Nanobody mutants against a phage-related protein

The target is a phage-related protein with the sequence: MYTVEFYETSAGESDVWDFLEELRLKSVTNKDARIQYNQMVFYIDLLSKNGTRMPDKITKNINEDIWELRPGNNRVFYFYYRDNTFVLLHHFRKKSMKTPSQEIERAKRERDDYKKRKDADKK

The starting nanobody, numbered sequentially along its chain, is: EVQLVESGGGLVQPGGSLTLSCAASGFTFRGYFLAWYRQAPGKKRELVAYILLSGATLYMKSVKGRFTISRDNAKNSVYLQMNSLRAEDTAVYYCAADNPESGEAYWGQGTLVTVSS

Folding the sequences together gives this model.
Amino acid sequence: MYTVEFYETSAGESDVWDFLEELRLKSVTNKDARIQYNQMVFYIDLLSKNGTRMPDKITKNINEDIWELRPGNNRVFYFYYRDNTFVLLHHFRKKSMKTPSQEIERAKRERDDYKKRKDADKK
Amino acid sequence: EVQLVESGGGLVQPGGSLTLSCAASGFTFRGYFLAWYRQAPGKKRELVAYILLSGATLYMKSVKGRFTISRDNAKNSVYLQMNSLRAEDTAVYYCAADNPESGEAYWGQGTLVTVSS
């Protein structure tokens, strides 16, 4: 079973953690939020259980070591960090069949920031 | 008749520990994701910890390493072990249960944790 972590900026902001929090709170009165929330949490659970060896409709390698979870119409970029850990970077909503290049570039910056700060913490 | 009933809150000094419990009834517990939220006075309710169907656990950064969420499916209960408590952990703590298949979602009534000298 894999550990799942949430990327946080230096200011402590976590796009994916905050999105889950917001969806759950809204899900009491909003059916669309409930559906999105359930899909997000279920797919995160599948990732922690199975790693990346799942059908493309669930998760897919996009670029280099950047992977994409595909819960419904939401997308979550993540990468494998050492010690059986996946790091969730940010989410976005699918608007087309192709992943926008600006989202990929953001995910790369988030990955590099995570690695830089994790390596500094070890020193 | 779904019920989530939190217990174990109280007054504790900084550096102390508490165990929160949440007893569930009225639904098939093992099919639900379980979470703890908290809300401090004048602040938004925030997600603290989550335990998934696989048993995987997720934590907010400020509590990681100090808090442990666990579940006992035989007792229909979810727990939050809180160690190394700080003043900023003062809040009403809420148990939450979510079924990803049915979309059912429930809140408990809350239990107050006060961390003060």

All structures are computed, and whether a swap strengthens binding, weakens it or leaves it alone is likewise predicted, not measured.

L58V is predicted to bind more weakly than the starting design, which remains the current lead. The CDR2 leucine rests on target V4 and F6. Valine touches F6 and W17 but no longer V4, and binder F33 loses contact with target D45. Leucine's extra reach probably suits this hydrophobic patch.

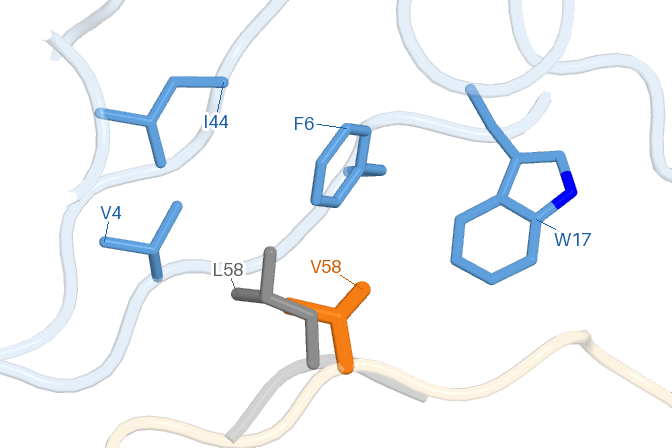
L58V beside target V4, F6, W17 and I44, with the old side chain gray, the new one orange and target residues blue. Only one of the repeated predictions is pictured each time, with dashes for its possible hydrogen bonds; the text goes by what most predictions agree on, which may be fewer bonds.

Y32F tightens predicted binding and becomes the current lead. This CDR1 position makes no lasting contact with the target, with or without its hydroxyl. In CDR3, P100 gains contact with target N38 while G103 loses a backbone hydrogen bond to target R34. The contacts do not clearly explain the gain.

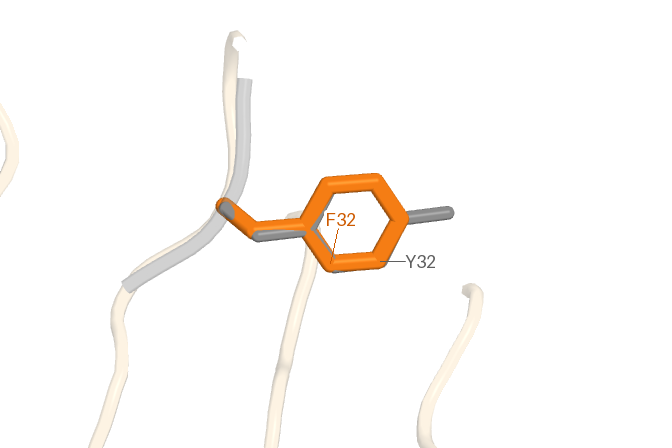
Y32F, with no target residue near enough to draw.

With F33R, the nanobody is expected to bind more weakly, so F33 stays. This CDR1 ring lies against target V41, F42 and D45. Arginine keeps V41 and hydrogen bonds to target N38, but forms no salt bridge with D45, and some framework contacts with target L25 and E21 disappear. The partly hydrophobic surface appears to prefer a ring.

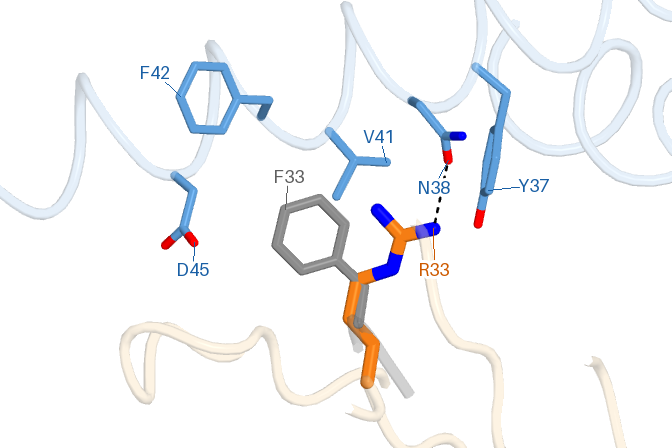
F33R with target Y37, N38, V41, F42 and D45.

L53N+S54T+P100R is predicted to bind far more weakly and is dropped. In the current lead, CDR2 residues L53 and S54 hydrogen bond to target D45, and P100 in CDR3 sits against target N38 and F42. The mutant cannot be placed reliably on the target. Arginine may crowd the helix, but no single swap can be blamed.

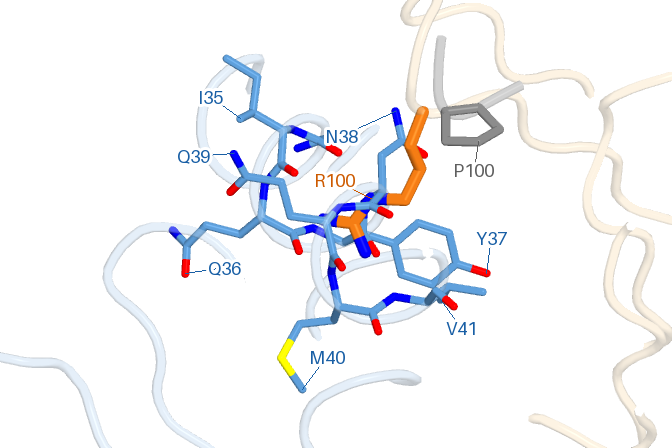
P100R laid onto the earlier design's pose, near target R34, Y37, N38 and V41.

P100T is predicted to bind more tightly, and it joins Y32F in the current lead. Threonine keeps proline's contact with target N38, though both it and binder F33 let go of target F42. Nearby, binder D98 gains a hydrogen bond to target Y37. Removing the rigid proline may let CDR3 settle more favorably.

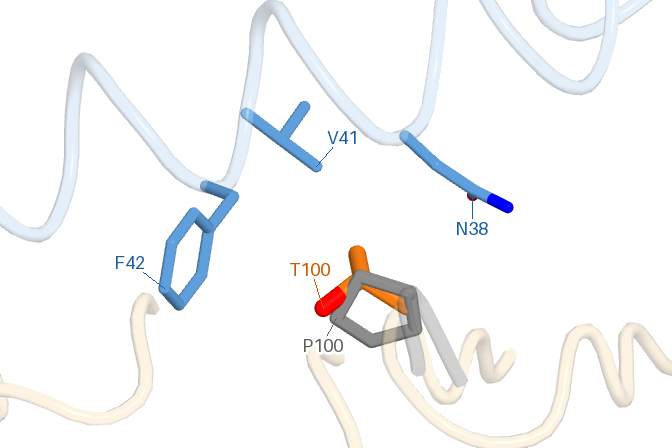
P100T with target N38, V41 and F42.

Predicted binding weakens with L53V+T100S+A105G, which is not kept. The backbone hydrogen bond from binder position 53 to target D45 fades to a marginal contact. In CDR3, serine still meets target N38, and glycine, like alanine, only grazes target R24. Binder S54 and L58 lose target M1 and W17, respectively, suggesting a loosened CDR2, though the swaps cannot be separated.

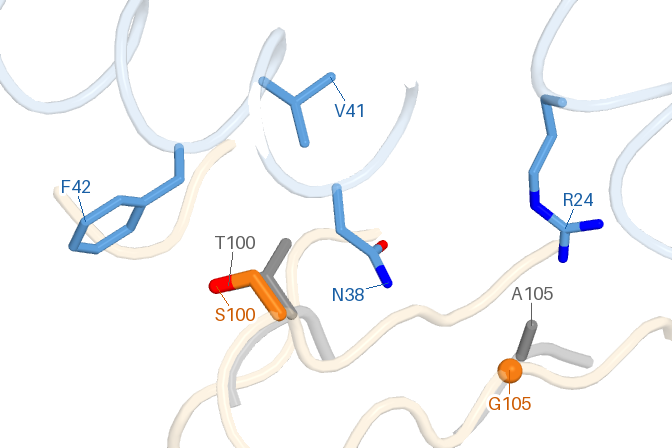
T100S and A105G with target R24, N38, V41 and F42.

R30S leaves predicted binding essentially unchanged, and the current lead keeps R30. Neither side chain at this CDR1 position engages the target consistently, which may be why losing the charge matters little.

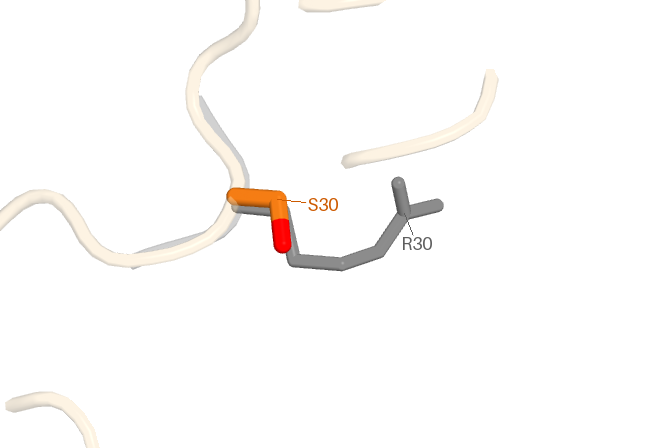
R30S, with no target residue within drawing range.

The Y106Q mutant binds more weakly in the prediction and is set aside. Both residues make a backbone hydrogen bond from CDR3 to target R24, so the contacts leave the loss unexplained. The ring may help support the loop.

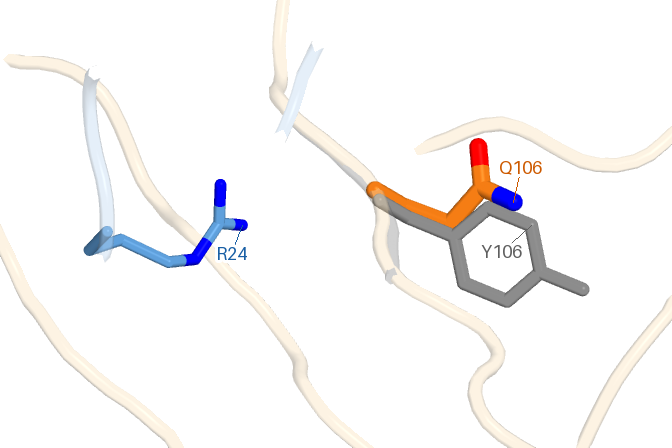
Y106Q beside target R24.

S54H is expected to bind more weakly than the current lead. The CDR2 serine hydrogen bonds to target D45 and S48, adds a backbone bond to D45, and touches target M1 and K49. Histidine bonds to D45 and K49 but gives up the S48 and backbone bonds. Its bulk probably fits this polar site less well.

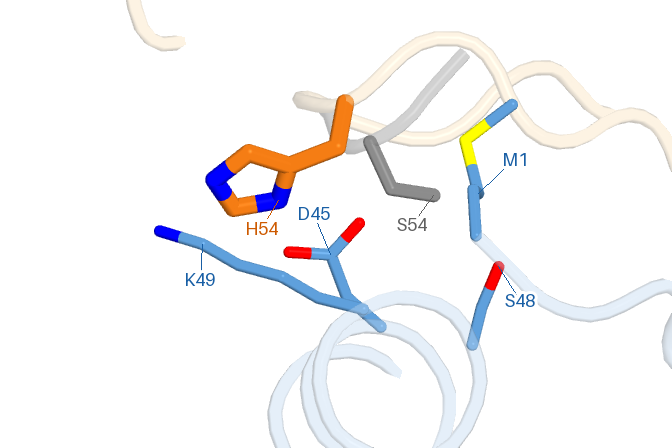
S54H with target M1, D45, S48 and K49.

For L53P+T100P+A105G, predicted binding is far weaker. No dependable pose emerges to compare with the old contacts at target D45, N38 and R24. Proline lacks a backbone NH and could disrupt the bond from binder position 53 to D45, while T100P undoes an earlier gain. Their separate effects here are unknown.

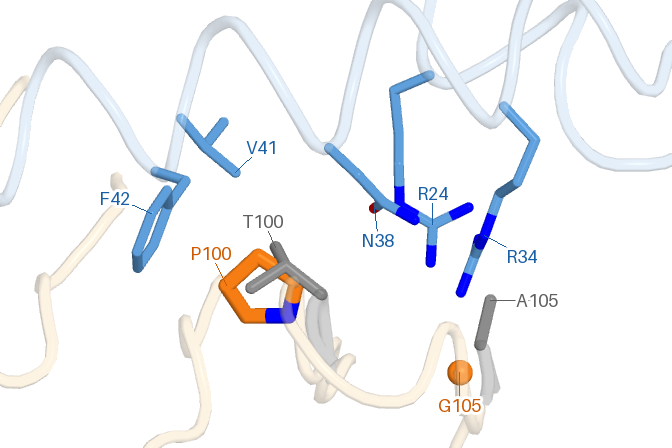
T100P and A105G with target R24, R34, N38, V41 and F42.

F33S is computed to bind far more weakly. Where the ring covers target V41 and D45, serine makes no stable contact, and binder L53 also loses its backbone bond to D45. Together with F33R, this suggests that the position needs both size and a nonpolar face.

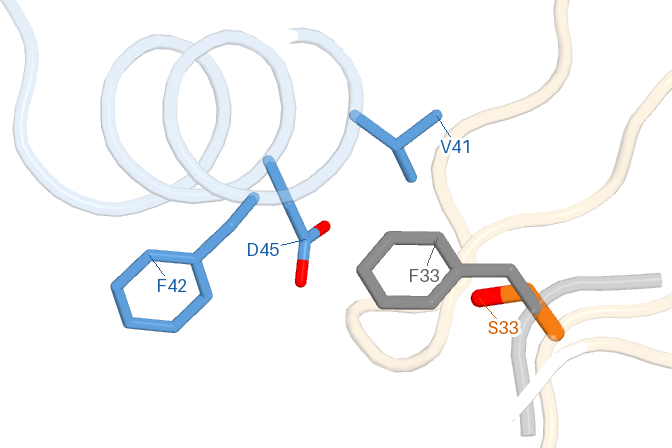
F33S with target V41, F42 and D45.

S54D+T57D+A105E weakens predicted binding sharply and yields no trustworthy pose. In the current lead, binder T57 and A105 only brush target V4 and R24, respectively, whereas S54 bonds to target D45 and S48. An aspartate facing D45 could be repelled, but any of the added acids may contribute.

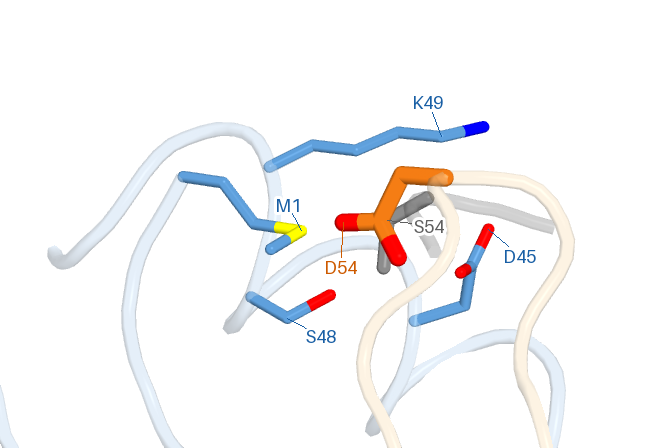
S54D laid onto the earlier design's pose, near target M1, D45, S48 and K49.

With L52G, the model predicts weaker binding. The CDR2 leucine lies against target I44 and D45, while glycine hardly reaches D45. Binder Y50 also loses its hold on target Y37, and binder S54 its bond to target S48. Leucine seems both to fill space and to position its neighbors.

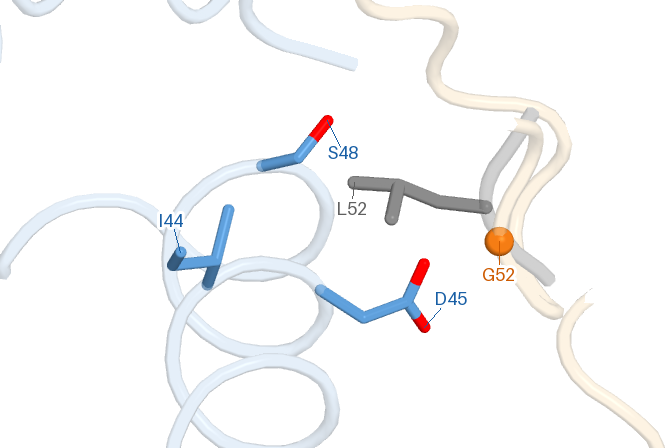
L52G with target I44, D45 and S48.

Y106E is predicted to bind far more weakly. Glutamate might be expected to pair with target R24, yet even the existing backbone bond to it disappears. Binder T100 loses target N38, and binder L53 its bond to target D45. Since glutamine retains the R24 bond and costs less, the charge may further disturb CDR3.

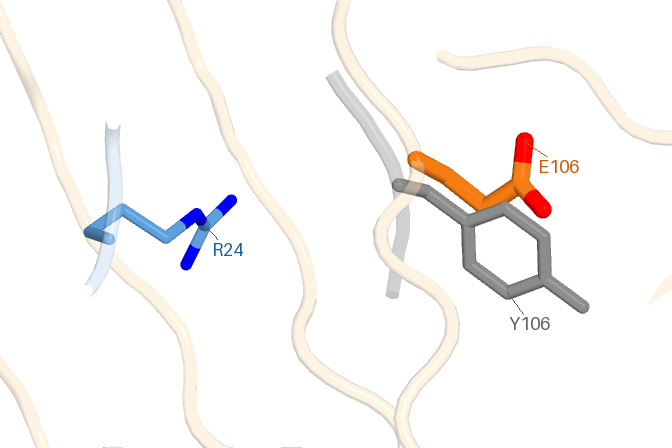
Y106E beside target R24.

Much weaker binding is predicted for L52W. Leucine fits against target I44 and D45, but the tryptophan mutant has no reliable bound arrangement. Read alongside L52G, this points to a space suited to a medium-sized side chain.

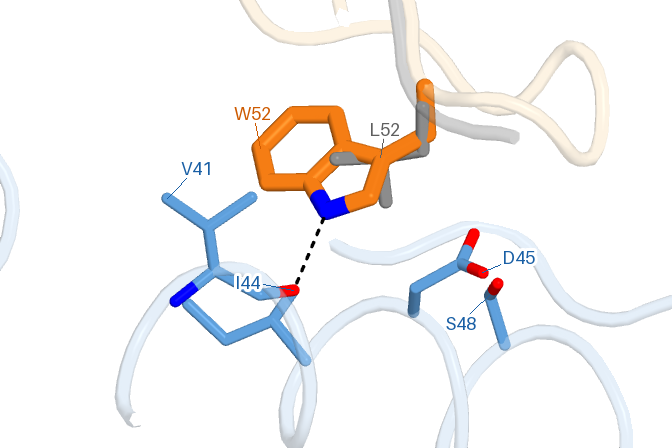
L52W with target V41, I44, D45 and S48.

A96V is also expected to bind far more weakly. At the base of CDR3, either residue only skims target R24. The losses lie elsewhere: binder R45 leaves target L25, S54 leaves target M1, and L53 loses its bond to target D45. The branched side chain may shift how the nanobody sits.

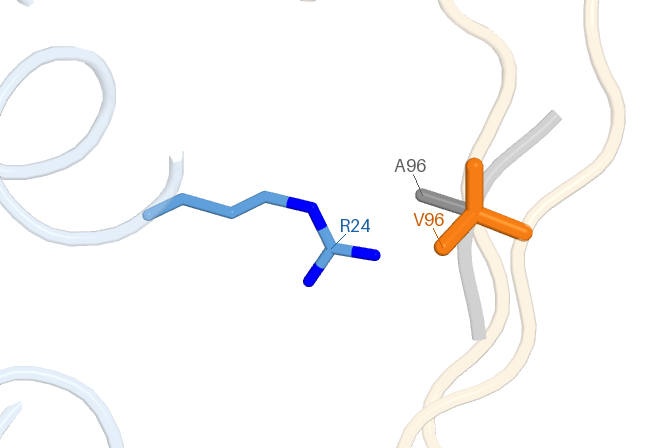
A96V beside target R24.

S54G brings a large drop in predicted binding. Glycine preserves the backbone bond to target D45 but loses serine's side-chain bonds to D45 and S48 and its contacts with target M1 and K49. Framework contacts with target L25 and E21 also suffer. Given S54H, the site seems to need a hydroxyl as well as small size.

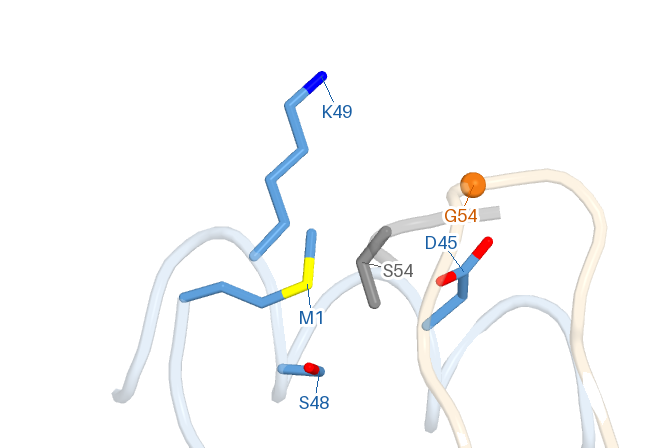
S54G with target M1, D45, S48 and K49.

R30S+L53N+T100P is modelled as binding far more weakly, so the current lead is still Y32F+P100T. Binder S30 stays clear of the target, N53 loses the backbone bond to target D45, and P100 touches target F42 as well as N38. R30S alone is neutral, so the other swaps are the likelier causes.

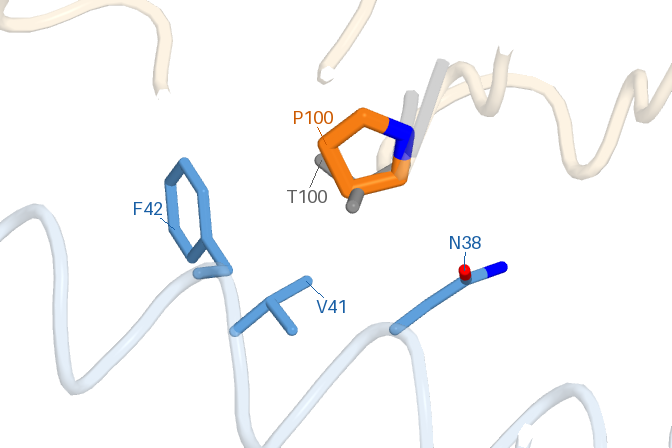
T100P with target N38, V41 and F42.

Y50F+E101Q+A105G is predicted to bind more tightly and becomes the current lead. In CDR2, F50 keeps target V41 but loses tyrosine's hydrogen bond and packing with target Y37. In CDR3, Q101 newly grazes target F42, and G105 remains marginal at target R24. Binder T100 spreads onto target V41 and F42, and G103 regains its backbone bond to target R34, while binder S54 and D98 lose side-chain bonds to target D45 and Y37, respectively. A better-seated CDR3 may outweigh those losses, but no swap can be credited alone.

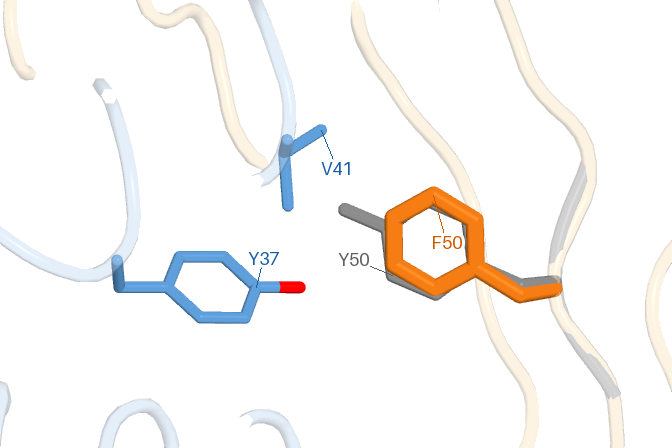
Y50F with target Y37 and V41.

The best design overall is Y32F+Y50F+P100T+E101Q+A105G, predicted to bind far more tightly than the start through a confidently modelled interface. Its sequence is: EVQLVESGGGLVQPGGSLTLSCAASGFTFRGFFLAWYRQAPGKKRELVAFILLSGATLYMKSVKGRFTISRDNAKNSVYLQMNSLRAEDTAVYYCAADNTQSGEGYWGQGTLVTVSS

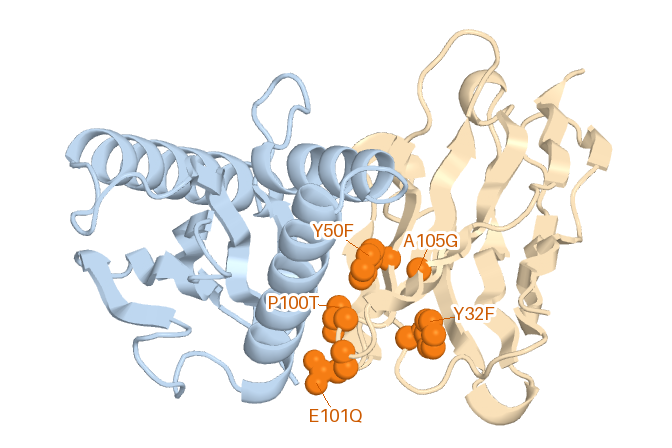
The final complex, with the target pale blue, the binder pale orange and side chains that differ from the start as orange spheres.

The predictions favor a binder that covers the target helix around V41 and D45. On the binder, that means an aromatic ring at 33, a medium-sized hydrophobe at 52 and a small hydroxyl side chain at 54, with L53 keeping its backbone bond to D45. Leucine at 58 reaches the target's V4, F6 and W17 patch, and threonine is preferred to proline at 100. Around target W17, E21, R24 and L25, the interface rests on binder Y37, R45, L47, M60, D98 and W107, none of them varied here, and on binder 106, where tyrosine fares best.

The predictions accept phenylalanine at 50, glutamine at 101 and glycine at 105 as a set, and favor phenylalanine at 32 despite its lack of steady contact. They disfavor small or charged polar residues at 33, large size changes at 52, shrinking or enlarging 54, valine at 58 or 96, and glutamine or especially glutamate at 106.